# Fitting a helical minibinder to a deazaflavin-dependent oxidoreductase

A surface that mixes oily side chains, tyrosine hydroxyls and positive charges sets a binder a chemical problem: it must cover the nonpolar parts without leaving polar groups stranded away from water. The target here is a bacterial deazaflavin-dependent oxidoreductase of the nitroreductase family, and the binder has 81 residues. Structures and binding outcomes alike are predictions, with no affinity measurements behind them.

Target sequence: MADLGFRILGGVHRRVYRLTGGKLGGRLGSMPVLLLTTIGRKSGRPHTQPLTYTQSGDGYAVIASKGGAPQHPLWYLNLRANPLADVTVGRETRKVRARDAQGEERERLWRALADLYPGYDRYAEKTSRQIPVVVFEPAAR

Starting binder: SKLLKIMLKIIEELEKRLDKKIENVQDEDFDLFEVFKMYLEPLKEKIKKADPDNKKEIKELVDEFKEVKAIIEKAIEKVDE

Folding the sequences together gives this model.
Amino acid sequence: MADLGFRILGGVHRRVYRLTGGKLGGRLGSMPVLLLTTIGRKSGRPHTQPLTYTQSGDGYAVIASKGGAPQHPLWYLNLRANPLADVTVGRETRKVRARDAQGEERERLWRALADLYPGYDRYAEKTSRQIPVVVFEPAAR
Amino acid sequence: SKLLKIMLKIIEELEKRLDKKIENVQDEDFDLFEVFKMYLEPLKEKIKKADPDNKKEIKELVDEFKEVKAIIEKAIEKVDE
Repeated sequence: MADLGFRILGGVHRRVYRLTGGKLGGRLGSMPVLLLTTIGRKSGRPHTQPLTYTQSGDGYAVIASKGGAPQHPLWYLNLRANPLADVTVGRETRKVRARDAQGEERERLWRALADLYPGYDRYAEKTSRQIPVVVFEPAAR
Repeated sequence: SKLLKIMLKIIEELEKRLDKKIENVQDEDFDLFEVFKMYLEPLKEKIKKADPDNKKEIKELVDEFKEVKAIIEKAIEKVDE
């Protein structure tokens, strides 16, 4: 059953997060990491994955790089279909609304994230698609 | 030191295992393994720069290495199941 498959996979991510003392959803070494939960655009099921992030106002920003692959990551496509999501940092989960950063905002956030992991610049060189920078703003306040 | 060289070799093998997993996993697991790669890079640099005569620094690196190795290996094993 699809629900059982999700529970097993999602449970591994959450367990690793808790066992690391929040490192994957707070900081992993020098890397700040959050857990993003989106609603699958085809399945309707929640999907949770860790992402490196930077602060953006009262919210967060991430890069939708998928290692420089020519396709967008699935979680980005889910957000295009439904921009409401959950973000977990430490032990706190917040409801957020996703949007793409544009222009100067995109450039600033990209640089902040690439300063954390220079590999993002290498990923941009591998693909012709413009890799999105996604901003998560608090939704239910 | 021999211990530092051993740790670097094991990290390089973990990187290869992660690269292979990234090529073969669904999108949901891709980000997990990519985050692990992002963490291993600075750890590897710390080990390369370590003073082989600084026993306190080496102990701290060994402790960090053991924790990270256990986490990554457990995650790789769970995905293989």

At the start, binder helix 2 supplies most of the interface, reaching target residues such as P50, K66, Y117 and Y120, while helix 3 touches target T20 and K23. Each round makes one mutation in the baseline, the best design so far.

## Where helices 2 and 3 meet the target

What happens when I71V removes one carbon from a binder side chain in helix 3? The mutation is predicted to be tolerated, and the baseline stays. Isoleucine rests against target T20, whereas valine reaches both T20 and L28. Elsewhere, binder V68 meets target L28, and binder E34 and E64 gain hydrogen bonds to the target's G67 backbone and S30, respectively. These extra contacts bring no clear advantage.

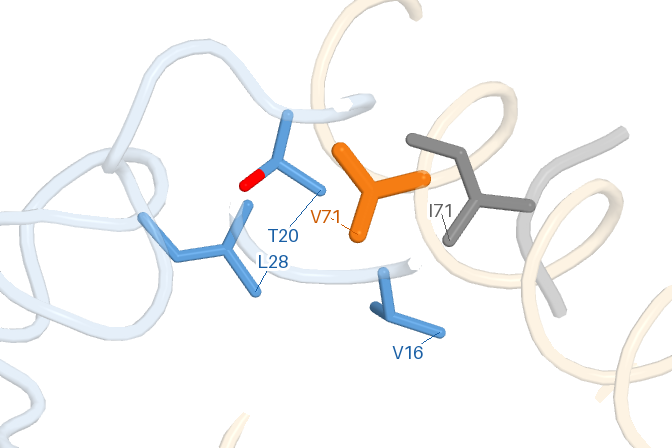
I71V is shown near target V16, T20 and L28, with the old side chain gray, the new one orange and target residues blue. The close-ups each come from a single predicted structure, whose polar contacts are dashed; the text follows the consensus of the predictions, so the two can differ.

How does F36R, an aromatic-to-charged exchange in binder helix 2, fare? It comes out behind in the prediction and is dropped. F36 has no consistent target contact at this stage, and the variant cannot be placed reliably, so contacts do not explain the loss. Arginine may disturb the binder's own packing or bring charge into nonpolar surroundings.

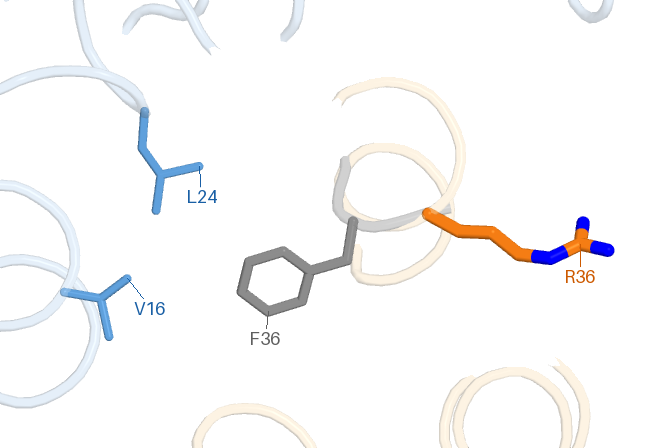
F36R is overlaid on the baseline pose near target V16 and L24.

What does reversing a charge with E67K do in helix 3? The prediction is essentially unchanged, and glutamate stays. Binder E67 forms a salt bridge with target K23, while lysine finds no lasting partner. The bridge between binder E41 and target R122 also disappears. Both pairs seem dispensable, perhaps because water competes well for these charges.

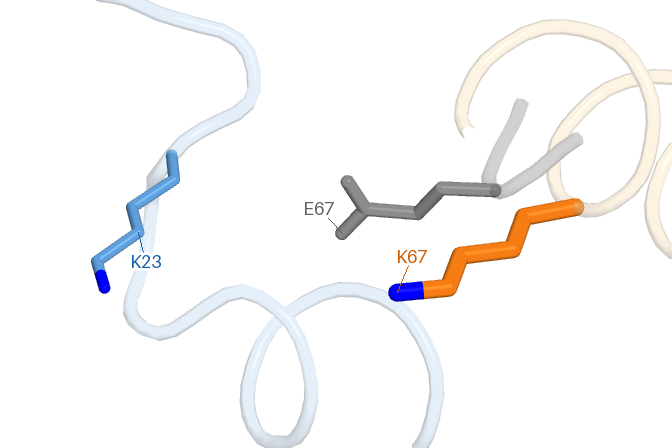
E67K is shown beside target K23.

## Side chains at the rim and the middle

What follows when F30L replaces a ring in binder helix 2 with a branched chain? The mutation is expected to reduce affinity and is set aside. F30 lies against target K66, but the leucine variant has no dependable binding pose. A flat ring may cover the long lysine side chain better than leucine can.

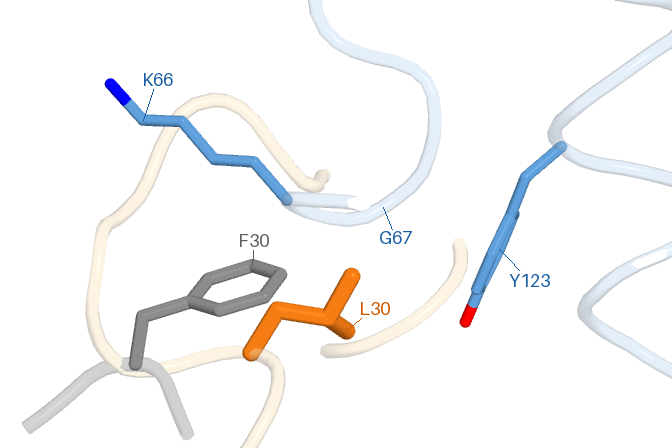
F30L is shown with target K66, G67 and Y123.

And what of F30Y, which adds a hydroxyl to that ring? It is computed to be about neutral, so F30 remains. Tyrosine keeps the packing on target K66 and adds a hydrogen bond to the backbone of target G67. The ring appears to be what matters, and the new bond may only repay the cost of taking the hydroxyl out of water.

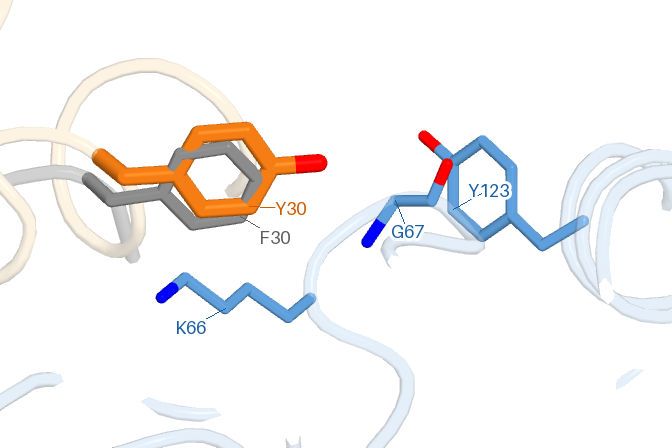
F30Y is shown with target K66, G67 and Y123.

How does the middle of helix 2 respond to M38K? This mutation is predicted to be damaging and is not kept. Binder M38 nestles against target Y117 and Y120, and with lysine the complex becomes uncertain. The two side chains are similar in length, so the likely trouble is a full positive charge in a partly sheltered spot.

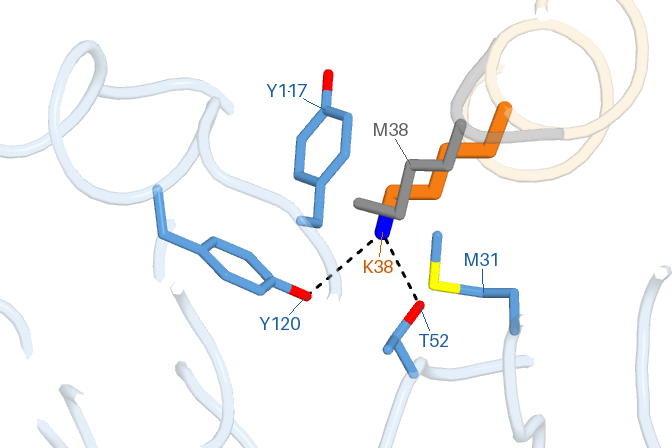
M38K is shown among target M31, T52, Y117 and Y120.

What changes when I71S puts a small polar residue in helix 3? It comes out level in the prediction, leaving the baseline as it is. Isoleucine's packing on target T20 gives way to a faint brush of serine against target L19. Together with the valine result, this suggests that binder position 71 contributes little at this stage.

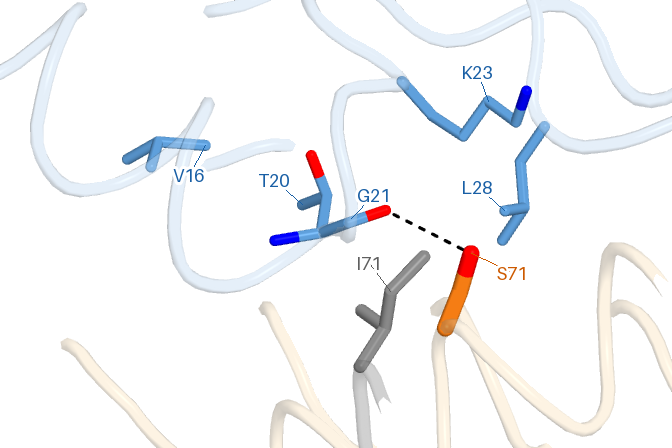
I71S is shown near target V16, T20, G21, K23 and L28.

## Along helix 2

What is the effect of P42K within binder helix 2? It is predicted to be advantageous and becomes the baseline. Proline makes no regular contact, lysine only grazes target L116, and binder E28 loses its hydrogen bond to target H47, so the contacts hardly account for the gain. A plausible cause lies in the backbone: proline lacks the amide hydrogen that a helix uses for bonding, and lysine restores it.

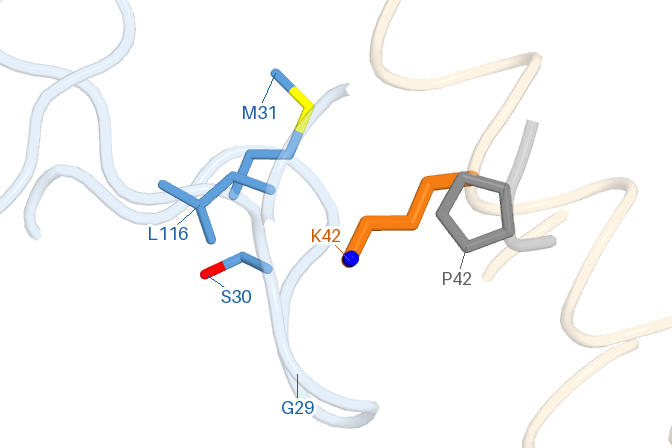
P42K is shown near target G29, S30, M31 and L116.

How does a lysine fare one position earlier, in E41K? The mutation is computed to be unfavorable, and E41 stays. Both side chains lean on target Y117, but lysine brings its positive charge close to target R122. Repulsion is the likely cost. The E67K round suggests that the salt bridge to R122 can be spared, but putting a like charge there is a different matter.

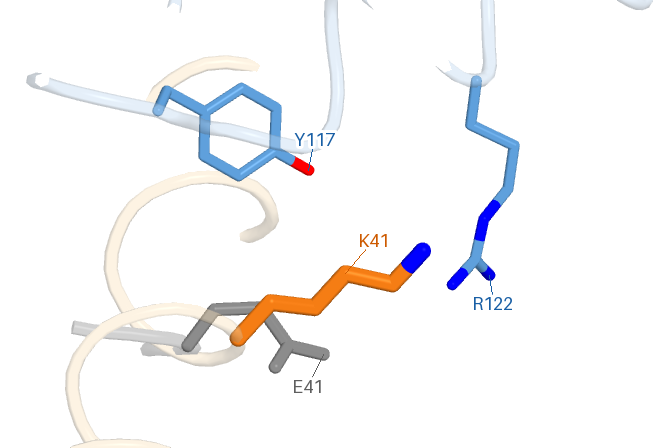
E41K is shown with target Y117 and R122.

What happens when D27M exchanges an acid for a nonpolar chain near the start of helix 2? It falls far behind in the prediction and is discarded. Binder D27 pairs with target K66, and the methionine variant yields no trustworthy pose. Losing that salt bridge may be responsible, though aspartate also often stabilizes the start of a helix, and this round cannot separate the two roles.

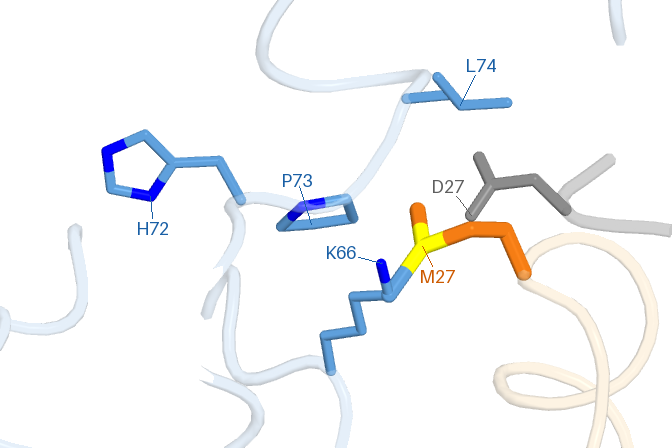
D27M is shown near target K66, H72, P73 and L74.

What does a neutral amide do at binder position 38, through M38Q? It is expected to enhance affinity and joins P42K in the baseline. Methionine now lies against target M31, Y117 and Y120. Glutamine gives up M31, keeps both tyrosines and hydrogen bonds to target T52 and Y120. Binder V35 also gains packing on target V33 and L51, as does binder E34 on target Y123. Given the lysine result, this spot seems to suit a side chain that pairs with hydroxyls while carrying no charge.

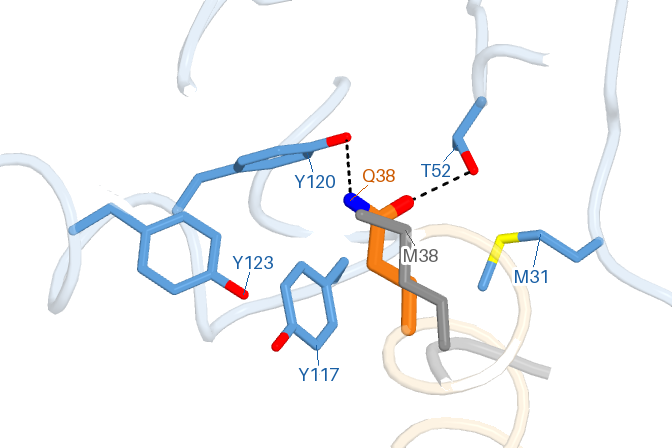
M38Q is shown among target M31, T52, Y117, Y120 and Y123.

What comes of cutting the neighboring binder residue down to a methyl group with Y39A? This mutation comes out far ahead in the prediction and is carried forward. Tyrosine presses on target L28 and G29, while alanine touches only L28. Farther away, binder E28 gains packing and a salt bridge with target R15, and binder L32 reaches target L19. The bulky ring may have been holding the binder off the target loop, so that removing it lets the whole helix settle.

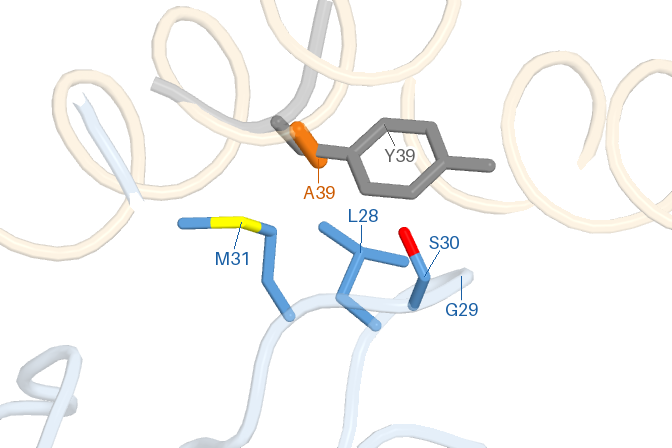
Y39A is shown beside target L28, G29, S30 and M31.

## The nonpolar patch and the interface margins

What does one more carbon do in helix 3, with V68I? It is predicted to be tolerated, and the baseline keeps valine. Isoleucine extends the packing from target L28 to G29 as well. However, binder E64 loses a hydrogen bond to target S30, and binder K78 loses a backbone hydrogen bond with target R18. The gains and losses may simply cancel.

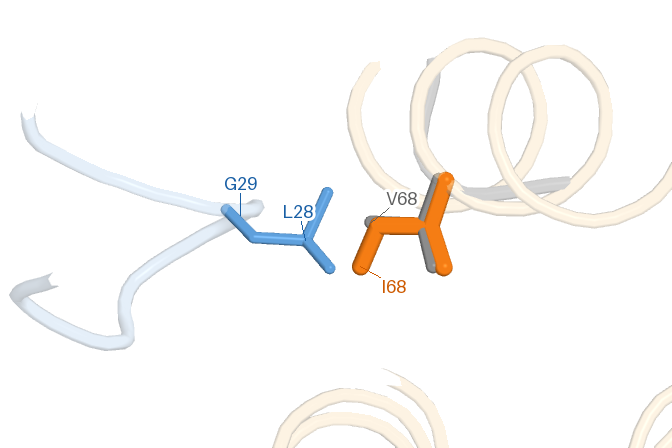
V68I is shown with target L28 and G29.

How does a larger ring fare at binder position 30, in F30W? The computed outcome barely moves, and F30 is retained. Tryptophan covers target K66 as phenylalanine does and spreads onto target G67. All three aromatics perform alike where leucine falls short, which points to ring shape rather than extra area.

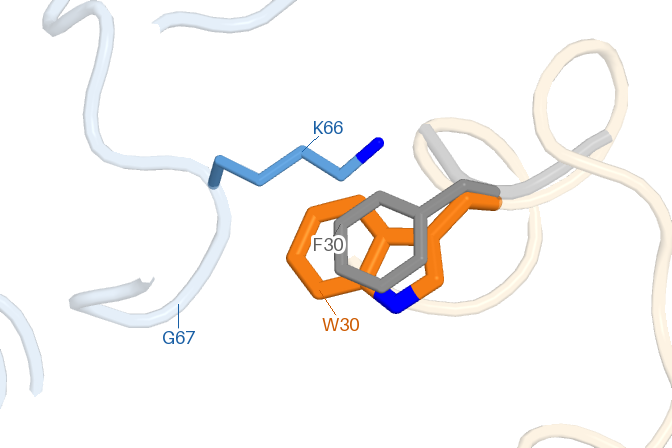
F30W is shown with target K66 and G67.

What results when K74I makes a charged position in binder helix 3 nonpolar? The prediction shows no clear difference, so lysine stays. It touches target G21, and isoleucine touches both G21 and T20. The added nonpolar contact earns nothing evident, possibly because this position remains partly exposed.

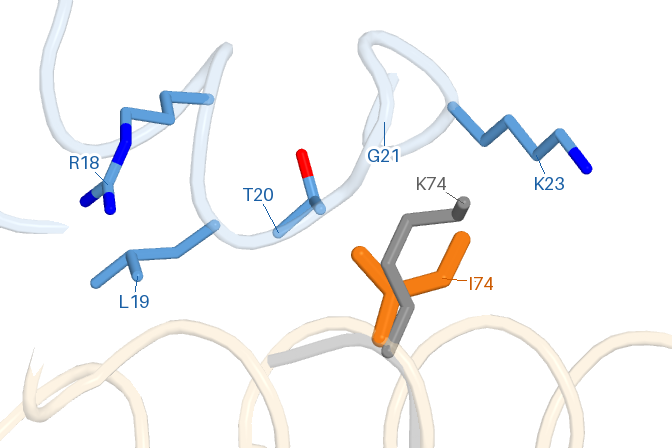
K74I is shown near target R18, L19, T20, G21 and K23.

What happens when F36L puts an aliphatic chain at binder position 36? It is computed to be neutral and is not adopted. In this baseline, F36 contacts target T20 and L28, and leucine keeps only L28. Binder K74 gains target L19, while binder D27 loses its packing on target L74 and binder E28 loses its contacts with target R15. That salt bridge is therefore unlikely to explain the Y39A gain alone. Compared with arginine, tried in an earlier background, leucine suggests that nonpolar character matters more here than a ring.

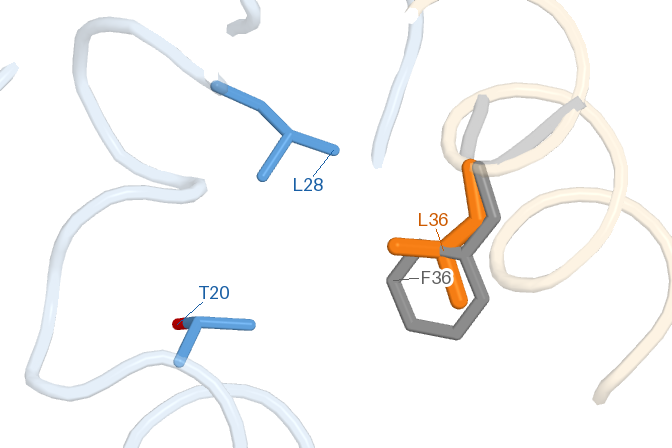
F36L is shown with target T20 and L28.

## What the interface asks for

The best design carries P42K + M38Q + Y39A. It comes out far ahead of the starting binder in the prediction, with a confidently modelled interface.

Final binder: SKLLKIMLKIIEELEKRLDKKIENVQDEDFDLFEVFKQALEKLKEKIKKADPDNKKEIKELVDEFKEVKAIIEKAIEKVDE

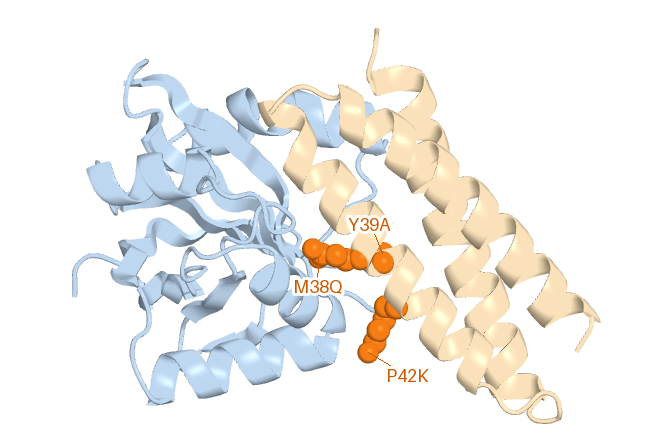
The final complex is shown with the target pale blue, the binder pale orange and the side chains that differ from the start as orange spheres.

The predictions favor a binder whose helix 2 carries the interface. Binder position 38 does best with a neutral amide that pairs with target T52 and Y120, position 39 with a small side chain against target L28, and position 42 with a helix-friendly residue such as lysine. They also favor an aromatic ring at binder position 30 against target K66, a nonpolar residue at 36, and aspartate at 27, although its salt bridge is absent from the final model. Binder L32 and V35 pack around target P50, but their importance is untested.

Helix 3 adds contacts, yet the mutations tried at binder positions 67, 68, 71 and 74 make little computed difference. The choices to avoid, as the predictions have it, are positive charge at binder positions 36, 38 and 41, methionine at 27, leucine at 30, a bulky tyrosine at 39 and proline at 42.